The target is VP5, with this sequence: MKNIYAIRDLKTNYGNPVCDINDDAAKRGFMMAVEYGQNELSKMPQDFELVKIGTFDEDTGEIVPCVMEIIITGFECLRLISREENSNAEK

The starting minibinder is: SIEERRERRAQLPPPPDFAINLALQMSEYDFKKMLKKAKSKKDIENVAVSLYEQLENFISDEEAYEFISKQFKKKGLGYSAEDVKKITEDILNQ

Structure prediction before any mutation:
């Protein structure tokens, strides 16, 4: 069983769905894409959100939609990256 | 240079598959926008380099060249992975 996520562009629409095993794994992947990418997500993260839109059963192929859930916003991701950088600089 | 970029990439944590998938998806999104604005061969070459820069922290150089080649081919541009490699090296190794 995997969760189905998408990047929601607040000014347009959703990106293609991508599966991951849980929210924490998806958050880490999203944060790395924001921090180390050199694309629109990285340059304008406030325009994007990581959302969960359903589940996928790998054994049966069943997709179950869920009420859309915001996992983390691009703005919150920036705040977490900034806190981590400040903590490392103080050491 | 390409070598300096490889050294910086080696210092990053290894990307999980989810991050790789997001980077690939965002690069396709940006590619479509950049290609619409491209009017010259030089503009197209700069698009290829921009895509390489977007992907370099997530996949190997060889994987990036293959992926970028596929994007161009979907738009009817016959750039091979070897063409993309040469363009990228020529521009970034200055």
């Amino acid at each position: 069983m995997k969760n189905i996520y998408a990047i929601r562009d607040l000014k347009t629409n959703y990106g293609n769905p991508v599966c991951d095993i849980n929210d924490d794994a998806a958050k880490r992947g999203f944060m790395m894409a924001v921090e180390y990418g050199q694309n629109e997500l990285s340059k304008m993260p406030q325009d994007f959100e990581l959302v969960k839109i359903g589940t996928f059963d790998e054994d049966t192929g069943e997709i179950v939609p869920c009420v859309m859930e915001i996992i983390i916003t691009g703005f919150e991701c920036l705040r977490l990256i900034s806190r981590e950088e400040n903590s490392n600089a103080e050491k | 240079s390409i070598e300096e970029r490889r050294e910086r990439r080696a210092q990053l944590p290894p990307p999980p598959d989810f991050a790789i998938n997001l980077a690939l998806q965002m690069s396709e999104y940006d590619f479509k926008k950049m290609l619409k604005k491209a009017k010259s061969k030089k503009d197209i070459e700069n698009v290829a380099v921009s895509l390489y820069e977007q992907l370099e922290n997530f996949i190997s150089d060889e994987e990036a060249y293959e992926f970028i080649s596929k994007q161009f081919k979907k738009k009817g541009l016959g750039y091979s992975a070897e063409d993309v490699k040469k363009i990228t090296e020529d521009i970034l190794n200055q």

Every structure and outcome here is a computed prediction, and none has been checked by experiment.

## Design 1: P15E

In terms of predicted binding, P15E is a large step backward from the starting design, our first incumbent. The binder's loop residue P15 rests against target M32, and with glutamate there the complex has no reliable placement. A carboxylate is probably a poor neighbor for that greasy methionine.

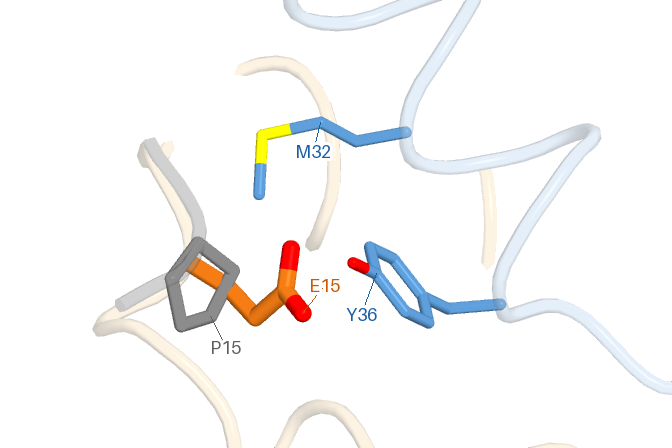
P15E, with the old side chain gray, the new one orange, and target M32 and Y36 blue. In every panel, a dashed line is a polar contact in that particular model; the text goes by what most predictions agree on, which may be fewer bonds.

## Design 2: A19D

Due to A19D, the modelled interaction is severely undermined. A19, on binder helix 2, sits against target G29 and M32, whereas the mutant cannot be docked with confidence. Glycine lets a neighboring helix come very close, likely leaving aspartate too little room and too little water.

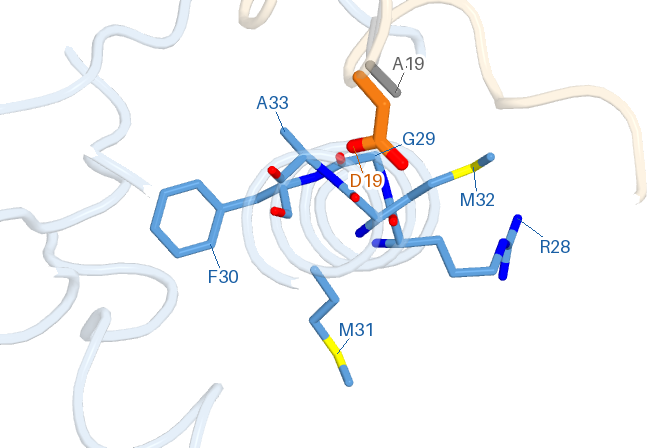
A19D laid onto the earlier design's pose, beside target residues R28 through A33.

## Design 3: L22M+F58I

When it comes to L22M+F58I, predicted binding gets much worse. Binder L22 nestles among target I7, F30 and A33, while binder F58 covers target M32, A33, Y36 and G37. Both replacements are hydrophobic, yet the binding mode becomes uncertain. Shape presumably matters, though neither mutation can be blamed alone.

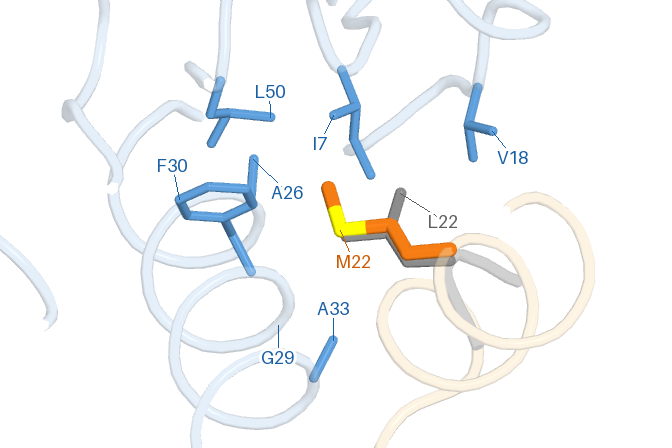
L22M among target residues including I7, F30 and A33.

## Design 4: P15F

Next is P15F, and predicted affinity is maintained. Phenylalanine keeps proline's contact with target M32 and also reaches Y36. Binder P16 picks up M32 as well, but binder F58 lets go of it, and binder Q54 leaves target Q38. These shifts may cancel, and the incumbent stays.

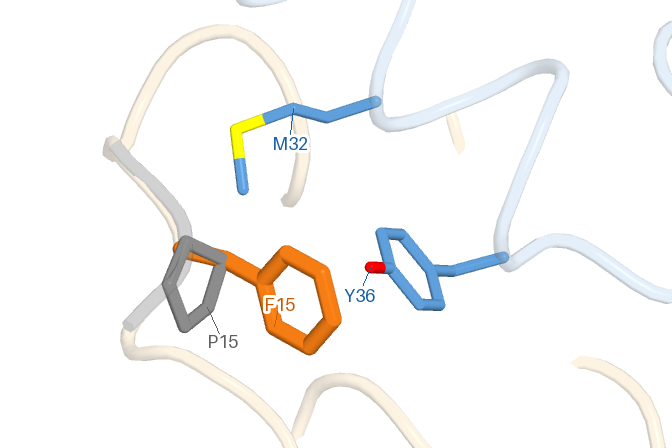
P15F beside target M32 and Y36.

## Design 5: E56A

The E56A variant is predicted to bind neither more strongly nor more weakly than the incumbent. E56, on binder helix 3, hydrogen-bonds to target Q38, while alanine makes no lasting contact. The bond seems worth little, perhaps because water substitutes readily. The mutation is not kept.

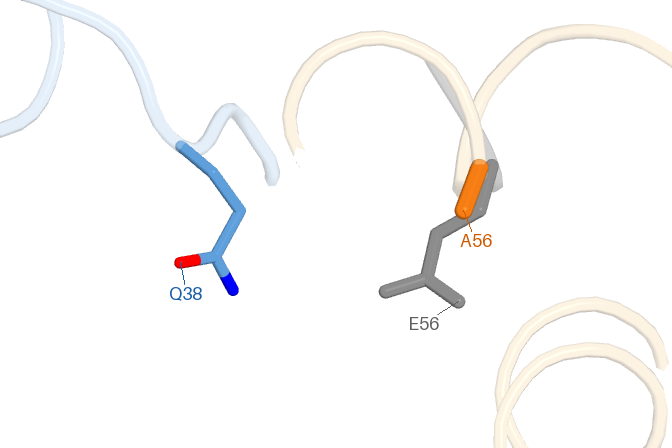
E56A beside target Q38.

## Design 6: N21G

Once N21G is in the sequence, affinity is expected to be lower. Binder N21 leans on V18 in a target strand, and without that side chain no convincing complex emerges. Glycine removes the packing and may also loosen helix 2.

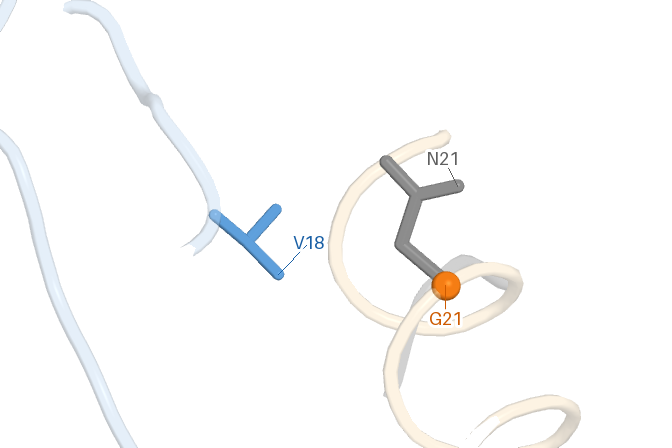
N21G beside target V18.

## Design 7: N21Q+D30R

In terms of predicted binding, N21Q+D30R is neither a gain nor a loss, so the incumbent stands. Glutamine preserves the contact with target V18. Binder D30 hydrogen-bonds to the backbone of target E40 despite their like charges; arginine gives up that bond and lands near target K43, apparently trading one repulsion for another. Binder Q54 also slips off target Q38.

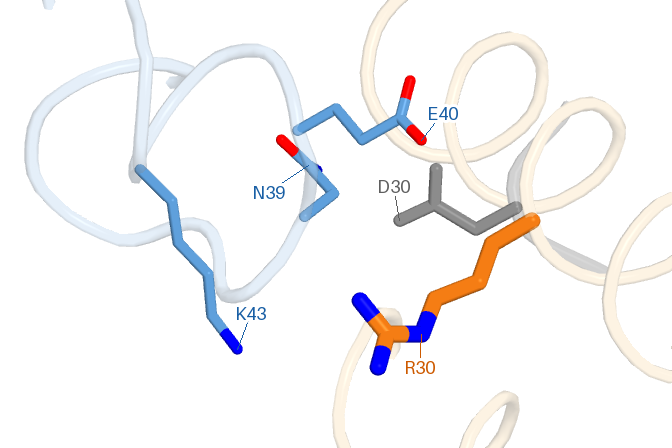
D30R with target N39, E40 and K43.

## Design 8: M26F

Due to M26F, the modelled interaction is reinforced, and this design becomes the incumbent. Methionine, on binder helix 2, touches target N39, E40, L41 and F48. Phenylalanine drops E40, keeps the others and reaches I7. A rigid aromatic ring plausibly fills this largely hydrophobic site better than a flexible chain.

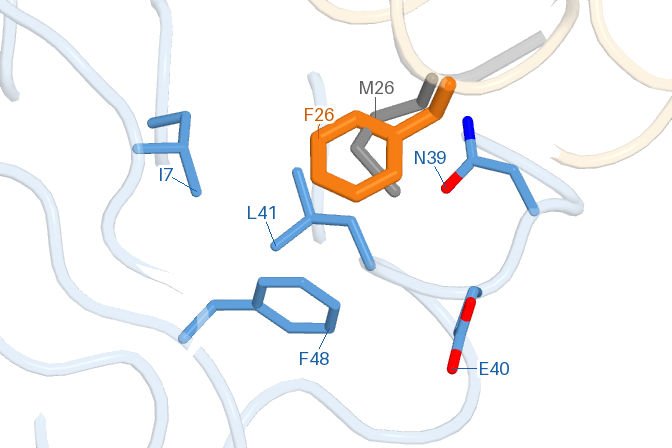
M26F among target I7, N39, E40, L41 and F48.

## Design 9: E53L+N57P

With E53L+N57P, computed binding gets far worse. The backbone of binder E53 hydrogen-bonds to target Q38, and binder N57 bonds to the backbone of target Y36. The double mutant has no trustworthy pose. Proline cannot donate a hydrogen bond and may distort the loop, but its effect is not separated from the leucine's.

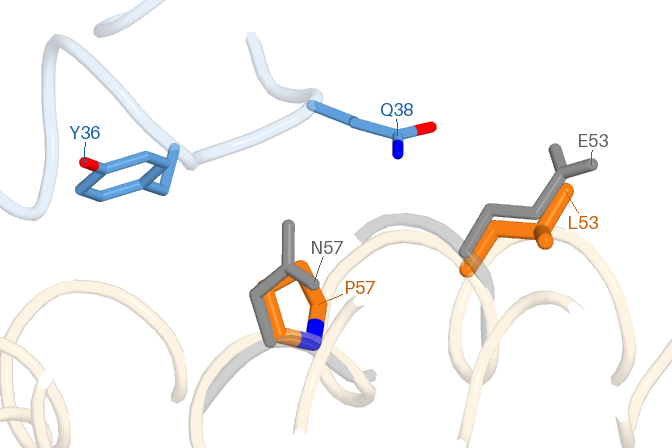
E53L+N57P with target Y36 and Q38.

## Design 10: Q54F

The mutation here is Q54F, and predicted affinity worsens sharply. Binder Q54 lies against Q38 and N39 in a target loop, and phenylalanine leaves the docking in doubt. A bulky ring that cannot match the hydrogen bonding of an amide probably fits badly against this polar stretch.

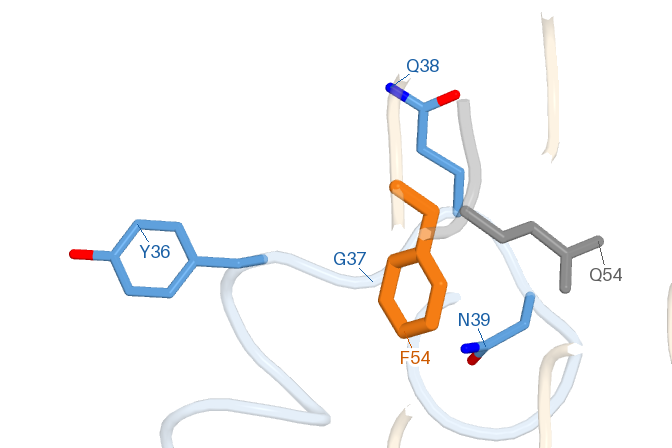
Q54F beside target Y36, G37, Q38 and N39.

## Design 11: L12Y

Built from the incumbent, the L12Y variant is predicted to be the weaker binder. Leucine and tyrosine both meet target Y36, but in the mutant the neighboring binder P13 loses its own contact with that ring. The larger side chain may push the loop out of position.

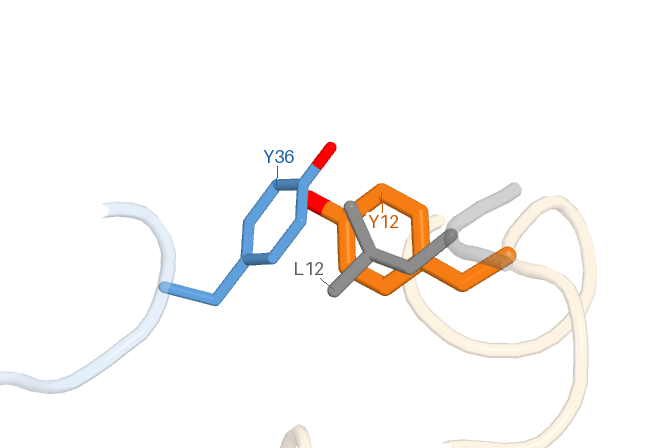
L12Y beside target Y36.

## Design 12: N21Q+V47I

Once N21Q+V47I is in place, affinity is expected to be higher, and both mutations join the incumbent. Glutamine lies on target V18 as asparagine does, while binder position 47, in helix 3, has no persistent target contact with either residue. Elsewhere, binder D30 gains a hydrogen bond to the backbone of target E40, and binder P13 leaves target Y36.

These contacts do not clearly explain the gain. Glutamine favors helices more than asparagine does, and isoleucine could improve internal packing, but neither mutation is tested alone.

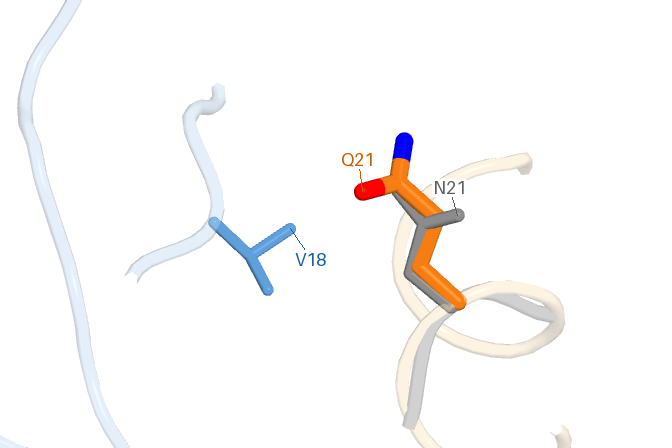
N21Q beside target V18.

## Design 13: E56V

For predicted binding, E56V is neither an advance nor a setback, and it is not carried forward. The hydrogen bond to target Q38 disappears, and valine finds no stable partner on the target. As with alanine, the result suggests that this bond is dispensable.

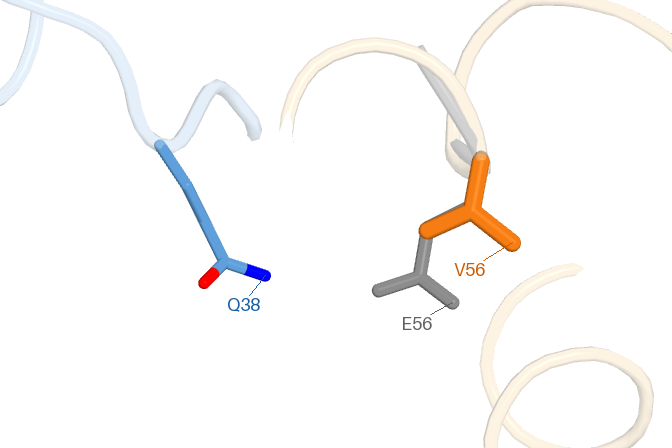
E56V beside target Q38.

## Design 14: Y29R

Y29R reinforces the modelled interaction and gives a new incumbent. Tyrosine, on binder helix 2, simply rests against target E40. Arginine forms salt bridges with target D9 and E40 and also lies against F48. It seems well matched to this spot, offering a positive tip for the acids and a long side chain for the ring.

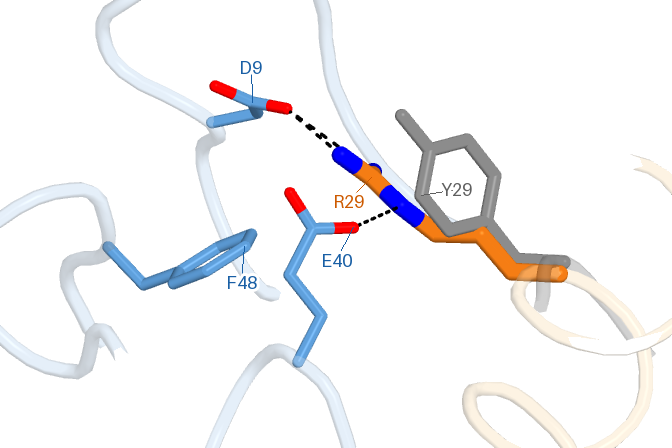
Y29R with target D9, E40 and F48.

## Design 15: F26M

When it comes to F26M, predicted binding gets worse. The restored methionine touches target I7, N39, L41 and F48, just as phenylalanine does, and adds E40. The ring thus wins in two backgrounds, which suggests that quality of fit matters more here than how many neighbors are touched.

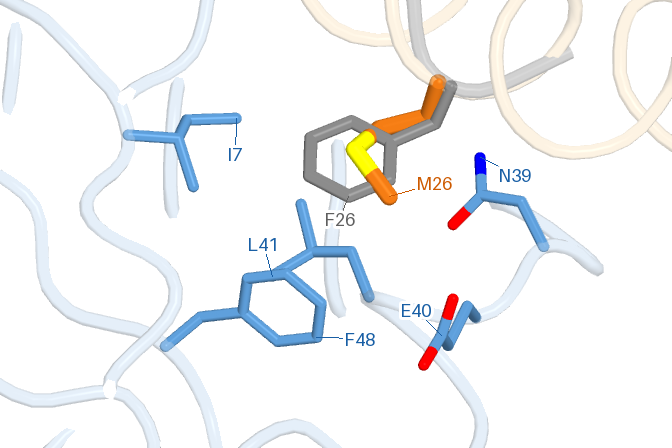
F26M among target I7, N39, E40, L41 and F48.

## Design 16: F18N

Next comes F18N, and computed affinity falls steeply. Binder F18 is cradled by target Y5, V18, C19, D20, A26, G29 and L50. Asparagine still touches G29 and hydrogen-bonds to D20 and the backbone of A26, but abandons the rest. The new polar bonds apparently cannot repay the loss of so much packing.

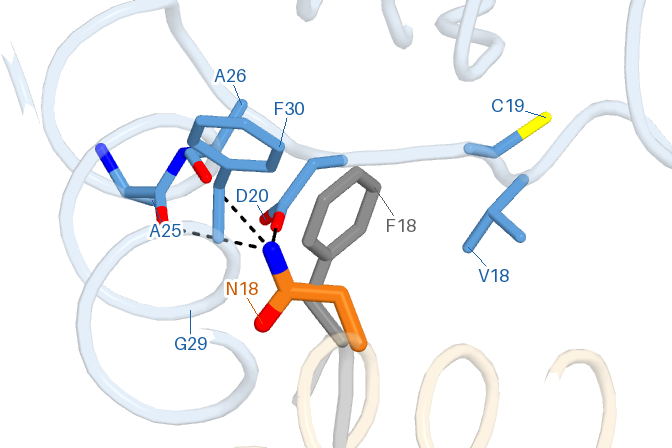
F18N among target residues including V18, C19, D20, A26 and G29.

## Design 17: P16L+E53N

The P16L+E53N variant is modelled as neither stronger nor weaker than the incumbent, which stays. Leucine extends proline's contact with target M32 to R28 and G29. Binder position 53 goes from grazing target Q38 to bonding it through the backbone, and binder A19 gains target M32 and A33. The contacts do not explain why this richer interface brings no benefit.

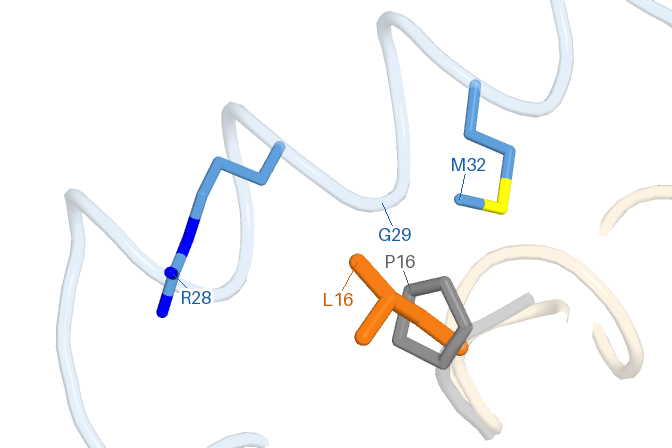
P16L with target R28, G29 and M32.

## Design 18: P15D

Once P15D is introduced, affinity is expected to be far lower. Proline only brushes target M32 in the incumbent, whereas aspartate presses against it; binder E53 also regains its backbone bond to target Q38. Since both acids fare badly here and phenylalanine is tolerated, negative charge is a likelier culprit than the loss of proline.

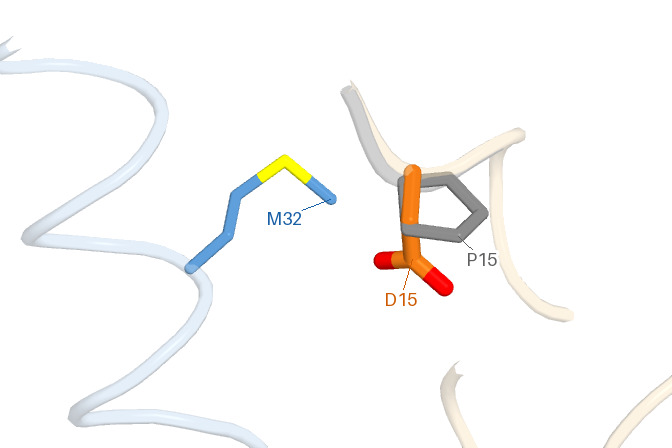
P15D beside target M32.

## Design 19: L22N

In terms of predicted binding, L22N is a major step backward. Binder L22 fills the hydrophobic patch formed by target I7, F30 and A33, and with asparagine the binder cannot be placed reliably. Burying an amide there probably strips away its water without supplying hydrogen-bond partners.

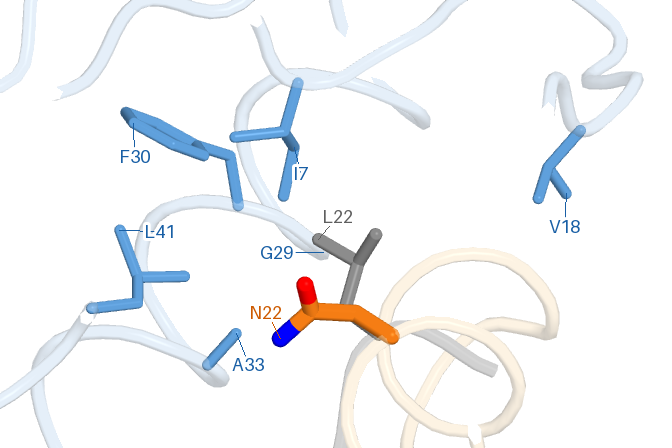
L22N among target residues including I7, F30, A33 and L41.

## What VP5 wants from a binder

The best design overall is design 14, which carries N21Q+M26F+Y29R+V47I. It has a confidently modelled interface and is predicted to bind far better than the start.

Its sequence is: SIEERRERRAQLPPPPDFAIQLALQFSERDFKKMLKKAKSKKDIENIAVSLYEQLENFISDEEAYEFISKQFKKKGLGYSAEDVKKITEDILNQ

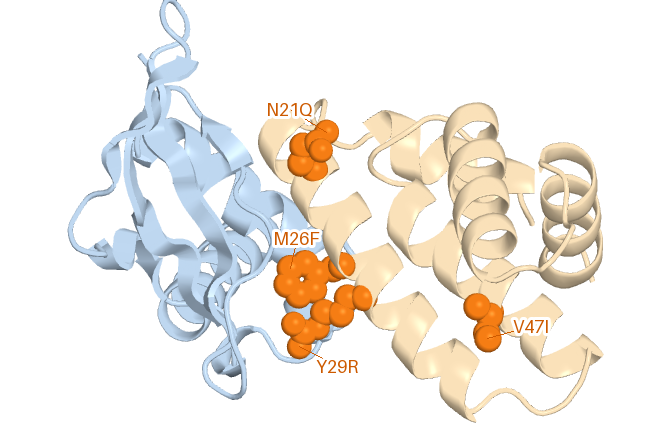
The final complex, with the target pale blue, the binder pale orange, and side chains that differ from the start as orange spheres.

The predictions favor a closely fitted hydrophobic face on binder helix 2: phenylalanine at 18 and 26, a small alanine at 19 opposite target G29, and leucine at 22 against target I7, F30 and A33. Polar residues belong around that core. Binder Q21 covers target V18, and binder R29 pairs with target D9 and E40. Binder Q25 bonds to the backbone of target N16 and binder K33 pairs with target E40, though neither position is varied.

Beyond that helix, binder L12, N57 and F58 gather around target Y36, and binder Q54 meets target Q38 and N39. The predictions favor keeping all four, although N57 and F58 are changed only alongside other mutations. Binder position 56 is forgiving.

They argue against acids at binder positions 15 and 19, asparagine at 18 or 22, glycine at 21, and aromatic bulk at 12 or 54. Extra contacts alone are a poor guide, and the clearest predicted gains come from a ring in the hydrophobic site beside target F48 and a positive charge at its acidic rim.